Designing a minibinder against a Hyphomicrobiales cysteine-rich secretory protein family member

The site on this cysteine-rich secretory protein family member from Hyphomicrobiales posed a mixed chemical problem. An exposed strand edge offered backbone hydrogen bonds, while hydrophobic side chains, histidines and charged groups crowded around it.

Target sequence: MNRRGLLLGAGAGLLLMPLAACQTSPGVSGARASGPAASVVARIRSAHGMGALRPDRELENAALSQAGFMAGSGRMVHRTGMGRDFASRLRNIETRGVAAENIAHGRYDVSGVIDAWMHSPPHRRNMLDPRFSRFGLAYAPDPRADGRRFWAMILAA

Starting minibinder, 93 residues: MELLKEYPETVDEFAGALREQVEDAAEEIKGNGEQDMQLRSKSGIDLIIKISGDEIKVAVPKDVSLEEVLKLLKNPEDLEMFSLSIRINLDDE

The binder paired its fifth strand with that edge and laid its first helix along a neighboring target loop. All structures and outcomes here were computed, and none was measured experimentally. Each design mutated the template, meaning the best binder so far. Residues belong to the binder unless assigned to the target.

1. F82G+L90G removed side chains that touched target M76 and target A87, T95, R96 and A99, respectively. Provided both mutations were present, the predicted hold loosened. No reliable pose emerged. Lost packing or a more flexible backbone could have been responsible, at either position.

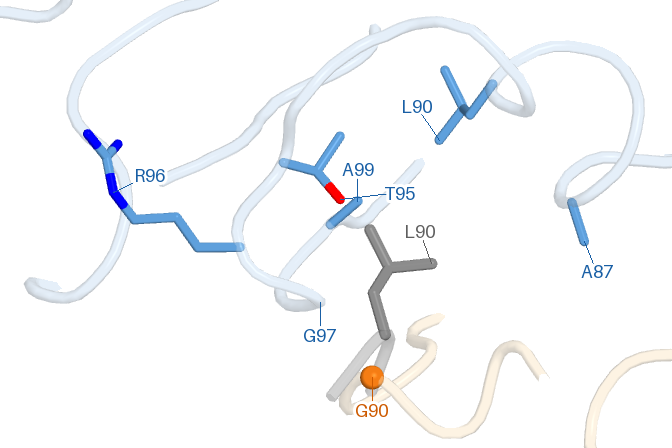
L90G beside target A87, T95, R96 and A99, with the old side chain gray, the new residue orange and target residues blue. Here and below, any dashes link polar atoms that lie close in one sampled model; the discussion ignores those that don't recur across predictions.

2. I86T+R87K changed neighboring strand residues: I86 lay against target H78, F86 and E101, while R87 bonded to target N126 and D129 near target R125 and R131. With this pair, predicted binding improved greatly, and the design became the template. The pose shifted, and the T86 backbone gained a hydrogen bond to target N126. K87 kept the salt bridge to target D129 but left target R125, possibly easing repulsion.

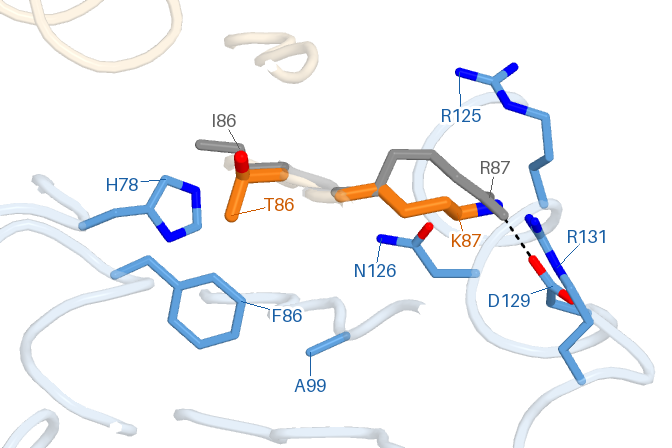
I86T+R87K among target H78, F86, R125, N126, D129 and R131.

3. E28D shortened a helix residue that touched target D85 and bonded to the backbone of target F86. Carrying E28D, the binder was predicted to attach more firmly, and the mutation joined the template. D28 formed a salt bridge with target R79, probably offsetting repulsion from target D85.

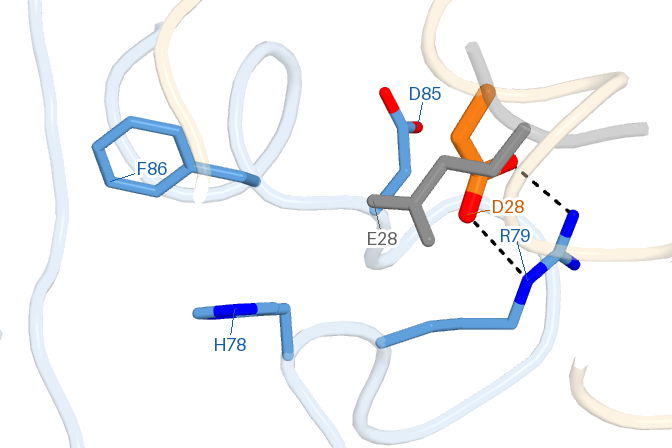
E28D beside target R79, D85 and F86.

4. D24E+T86I altered D24, which touched target R79, and T86, whose backbone bonded to target N126. For this pair, computed binding was much lower. E24 paired with target R75 in a shifted pose, but the T86 bond and the bridge from D28 to target R79 disappeared, plausibly outweighing that gain.

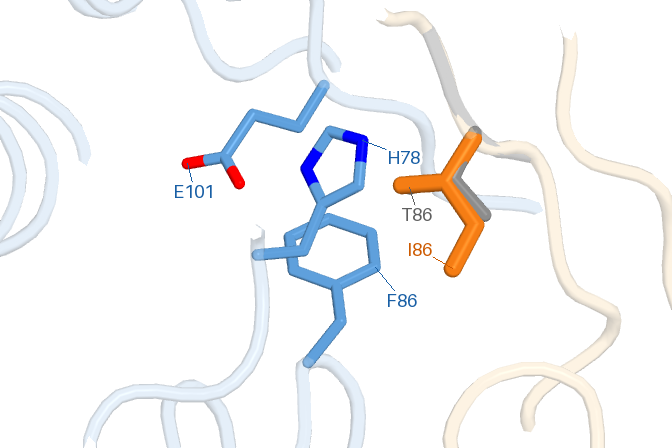
T86I beside target H78, F86 and E101.

5. D24E+S85H replaced residues resting on target R79 and H123, respectively. Provided both were present, the modelled hold loosened. E24 only grazed target R79, while H85 added contact with target P122 and a hydrogen bond to target N126. The contacts did not clearly explain the decline.

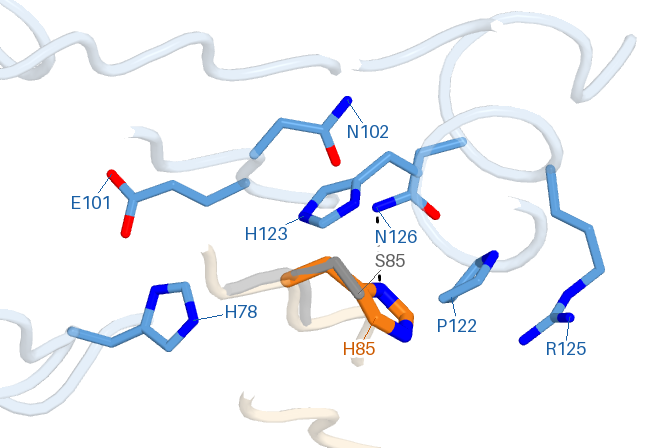
S85H near target P122, H123 and N126.

6. L84Q changed a leucine nestled among target M76, H78 and I103. With L84Q, predicted binding weakened sharply. Q84 kept those neighbors and bonded to the backbone of target M76, while Q21 lost its own bond there. An amide probably replaced leucine's hydrophobic packing poorly.

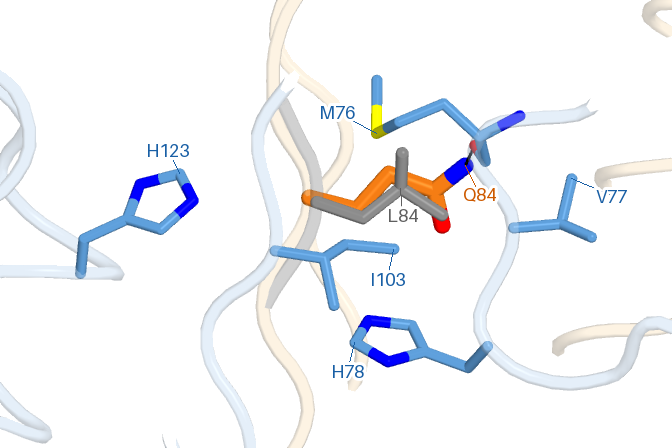
L84Q among target M76, H78 and I103.

7. D28E+D91Y changed D28, bridged to target R79, and D91, which brushed target G97. Carrying both, the binder was expected to attach far less firmly. Y91 found no lasting partner, and E28 lost the salt bridge. That loss likely contributed, as design 3 suggested, although tyrosine may have added a cost.

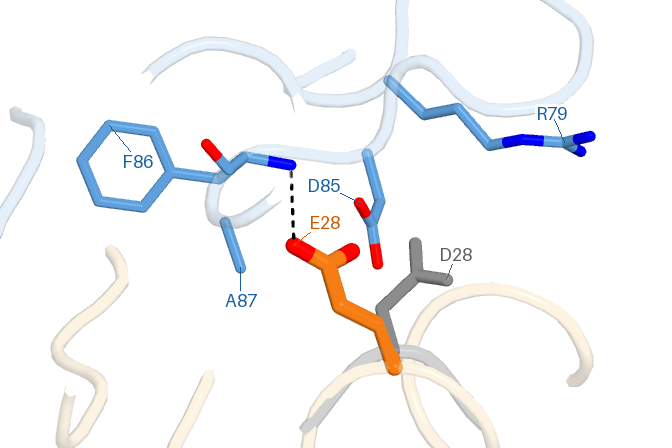
D28E near target R79, D85 and F86.

8. E80D+T86V shortened the acid paired with target R148 and replaced the threonine beside target H78, F86 and E101. For this combination, predicted binding was much lower. The pose moved, D80 held target R148 only through a backbone hydrogen bond, and V86 lacked the bond to target N126. D28 also lost its salt bridge, so several losses may have combined.

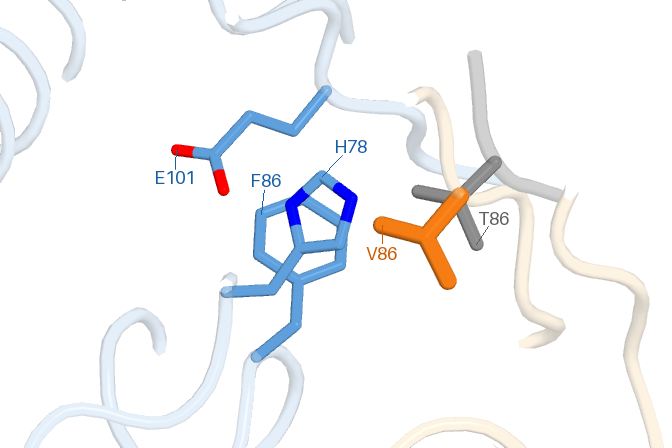
T86V beside target H78, F86 and E101, with the old binder overlaid on the new pose.

9. S83E+L90G replaced a serine bonded to target H123 and the backbone of target I103, plus the leucine against target A87, T95, R96 and A99. Provided both were present, the predicted hold loosened greatly. The binder could not be placed reliably. Glutamate may have crowded the serine's niche, compounding the loss of leucine packing.

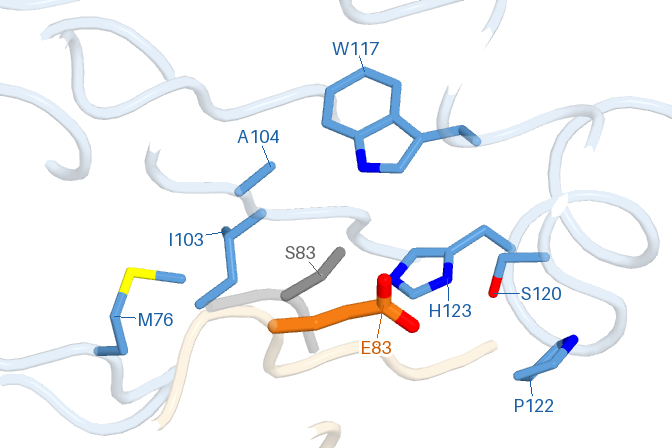
S83E overlaid on the earlier pose, near target I103, A104, W117 and H123.

10. Q21W+L84N changed Q21, bonded to the backbone of target M76, and L84, seated against target M76, H78 and I103. With these mutations, computed binding weakened markedly. W21 retained only contact with target V77, while N84 hydrogen-bonded to target M76 and H78. New polar bonds again seemed a poor exchange for leucine, though tryptophan could have shared the blame.

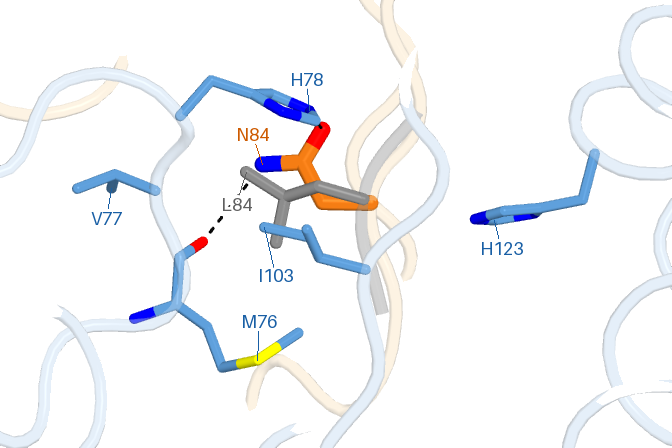
L84N among target M76, H78 and I103.

11. T86I alone replaced the threonine touching target H78, F86 and E101. Carrying T86I, the binder was predicted to attach far less firmly. Isoleucine kept those neighbors, but the backbone bond to target N126 and the bridge from D28 to target R79 vanished. This isolated the value of threonine, whose small polar side chain probably let the binder seat better.

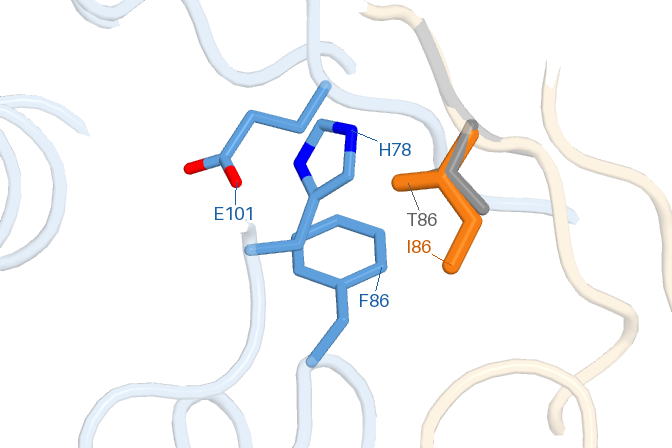
T86I against target H78, F86 and E101.

12. D28L+L84E removed the acid paired with target R79 and introduced one where leucine met target M76, H78 and I103. For this pair, modelled binding was much lower. No dependable pose resulted. Losing a salt bridge and burying a charge were both plausible causes.

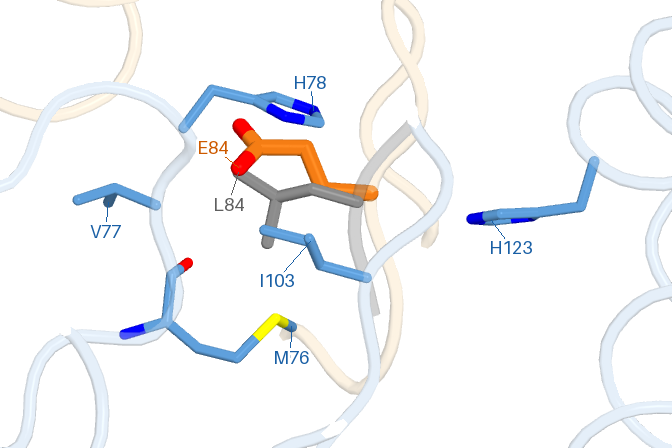
L84E with target M76, H78 and I103.

13. D24Y+Q35W put aromatic rings at positions touching target R79 and H78, respectively. With both, predicted binding weakened greatly. Y24 still lay against target R79, whereas W35 scarcely reached target H78. Bulk may have interfered, but these modest changes left the size of the drop unexplained.

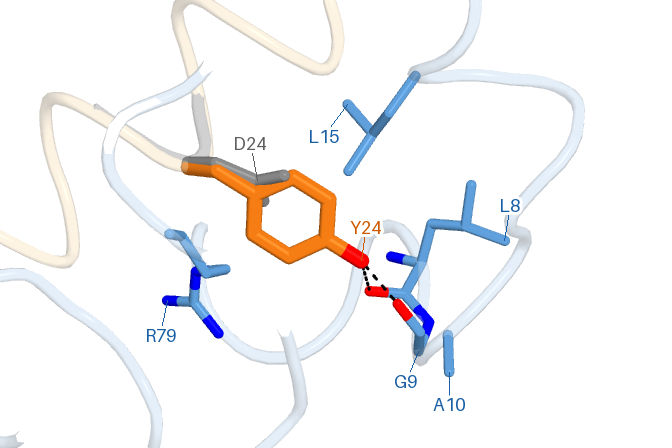
D24Y near target L8, G9, A10, L15 and R79, with the old binder overlaid on the new pose.

14. D24E alone lengthened the acid resting on target R79. Carrying D24E, the binder was expected to attach about as firmly, and the template stayed unchanged. E24 only skimmed target R75 and R79. This tolerance suggested that the accompanying mutations drove the declines in designs 4 and 5.

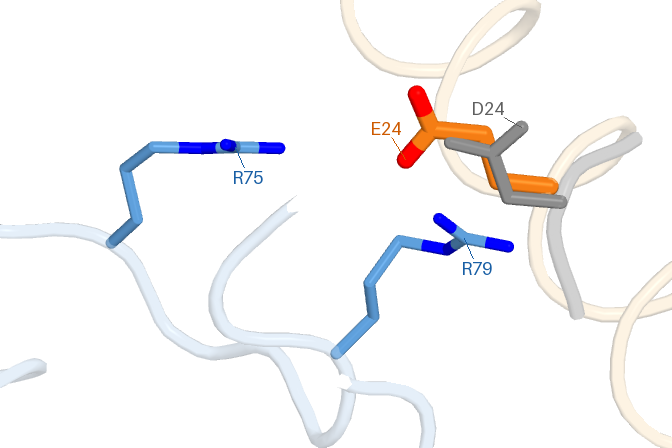
D24E near target R75 and R79.

15. L84Q+T86I changed two strand residues that both touched target H78. For this combination, computed binding was much lower. Q84 bonded to the backbone of target M76, and the I86 backbone bonded to target H78 instead of target N126. The new bonds apparently could not rescue two individually unfavorable mutations.

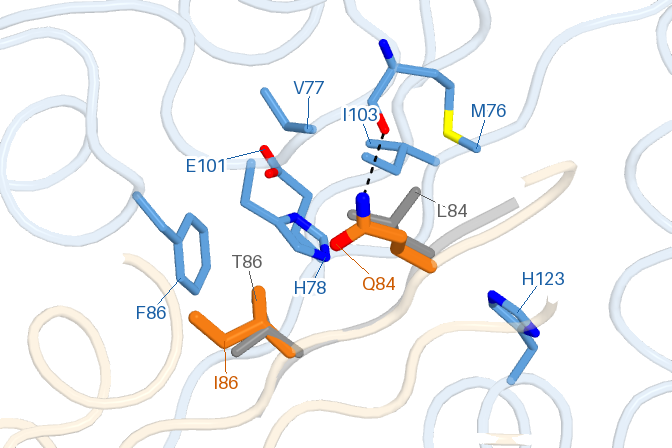
L84Q+T86I among target M76, H78, F86, E101 and I103.

16. D91P replaced the loop aspartate in faint contact with target G97. Provided D91P was present, the predicted hold stayed about the same, and the template was retained. Proline made no persistent target contact, suggesting that this position contributed little directly.

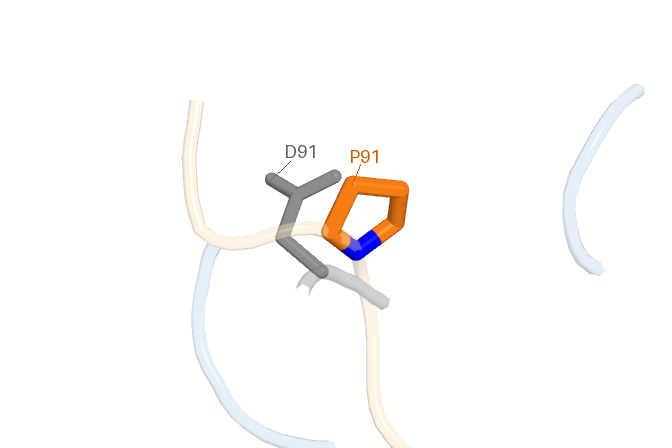
D91P, with no target residue close enough to draw.

17. Q21R+L84F changed the glutamine contacting target M76 and V77 and the leucine against target M76, H78 and I103. With this pair, predicted binding weakened sharply. R21 had no stable partner, F84 touched target V77 instead of target M76, and D28 lost its salt bridge. The ring may have been too large, but its effect was not separated from arginine's.

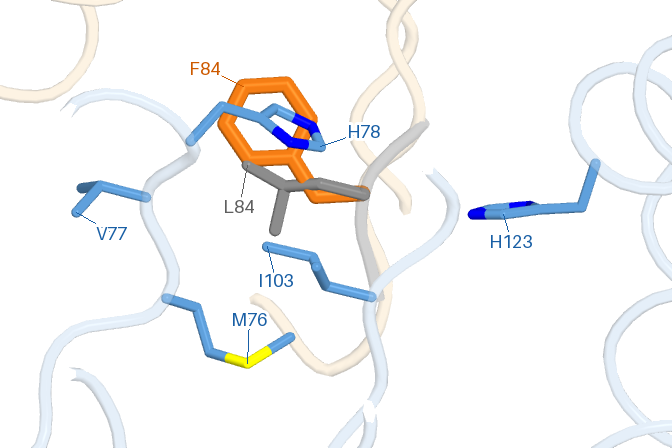
L84F among target M76, V77, H78 and I103.

18. Q21N+Q35W replaced Q21, bonded to the backbone of target M76, and Q35, resting on target H78. Carrying both, the binder was predicted to attach far less firmly. N21 lost that bond and hardly met target V77, while W35 only brushed target H78. Asparagine was possibly too short, although Q35W had also accompanied the drop in design 13.

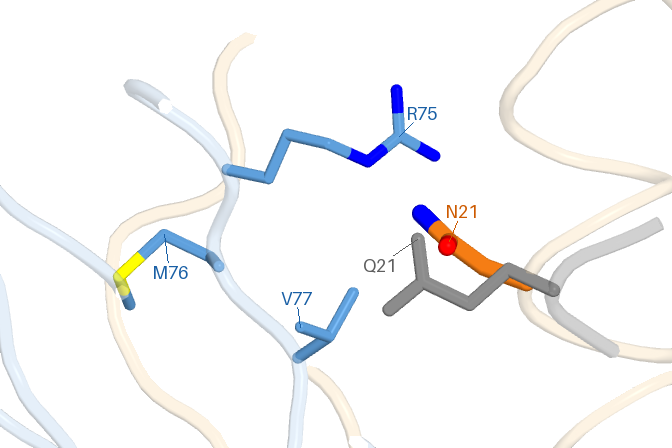
Q21N near target R75, M76 and V77.

The best binder overall was design 3, which carried E28D+I86T+R87K and was predicted to bind far better than the start.

Final sequence: MELLKEYPETVDEFAGALREQVEDAAEDIKGNGEQDMQLRSKSGIDLIIKISGDEIKVAVPKDVSLEEVLKLLKNPEDLEMFSLSTKINLDDE

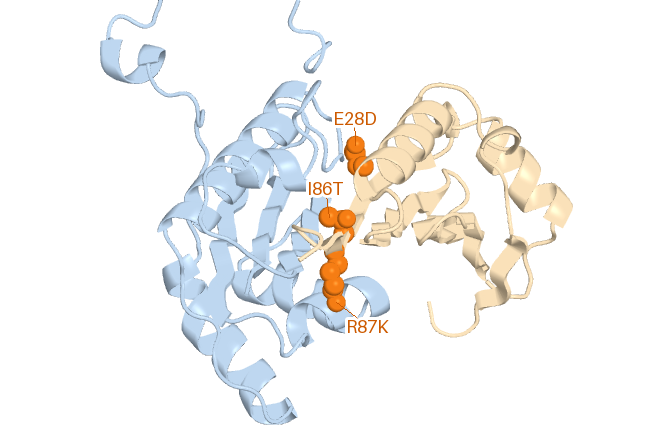
The final complex, with the target pale blue, the binder pale orange and the E28D+I86T+R87K side chains as orange spheres.

The predictions favored a binder strand paired with the backbone of target A99, E101, I103 and H105. Single mutations gave the firmest guidance: hydrophobic leucine at binder position 84 against target M76, H78 and I103, small polar threonine at 86 beside target H78 and E101, and short acidic aspartate at 28 facing target R79.

Combined mutations gave less certain support for K87 near target D129, E80 near target R148, a small hydrogen-bonding residue at 83, hydrophobic side chains at 82 and 90, serine at 85, and glutamines at 21 and 35. D24E and D91P were tolerated without predicted gain. The predictions disfavored glutamine at 84 and isoleucine at 86, along with designs carrying other polar, charged or aromatic residues at 84, valine at 86, tryptophan at 35 or glycine at 90. Extra hydrogen bonds did not appear to compensate for a poorly fitting side chain.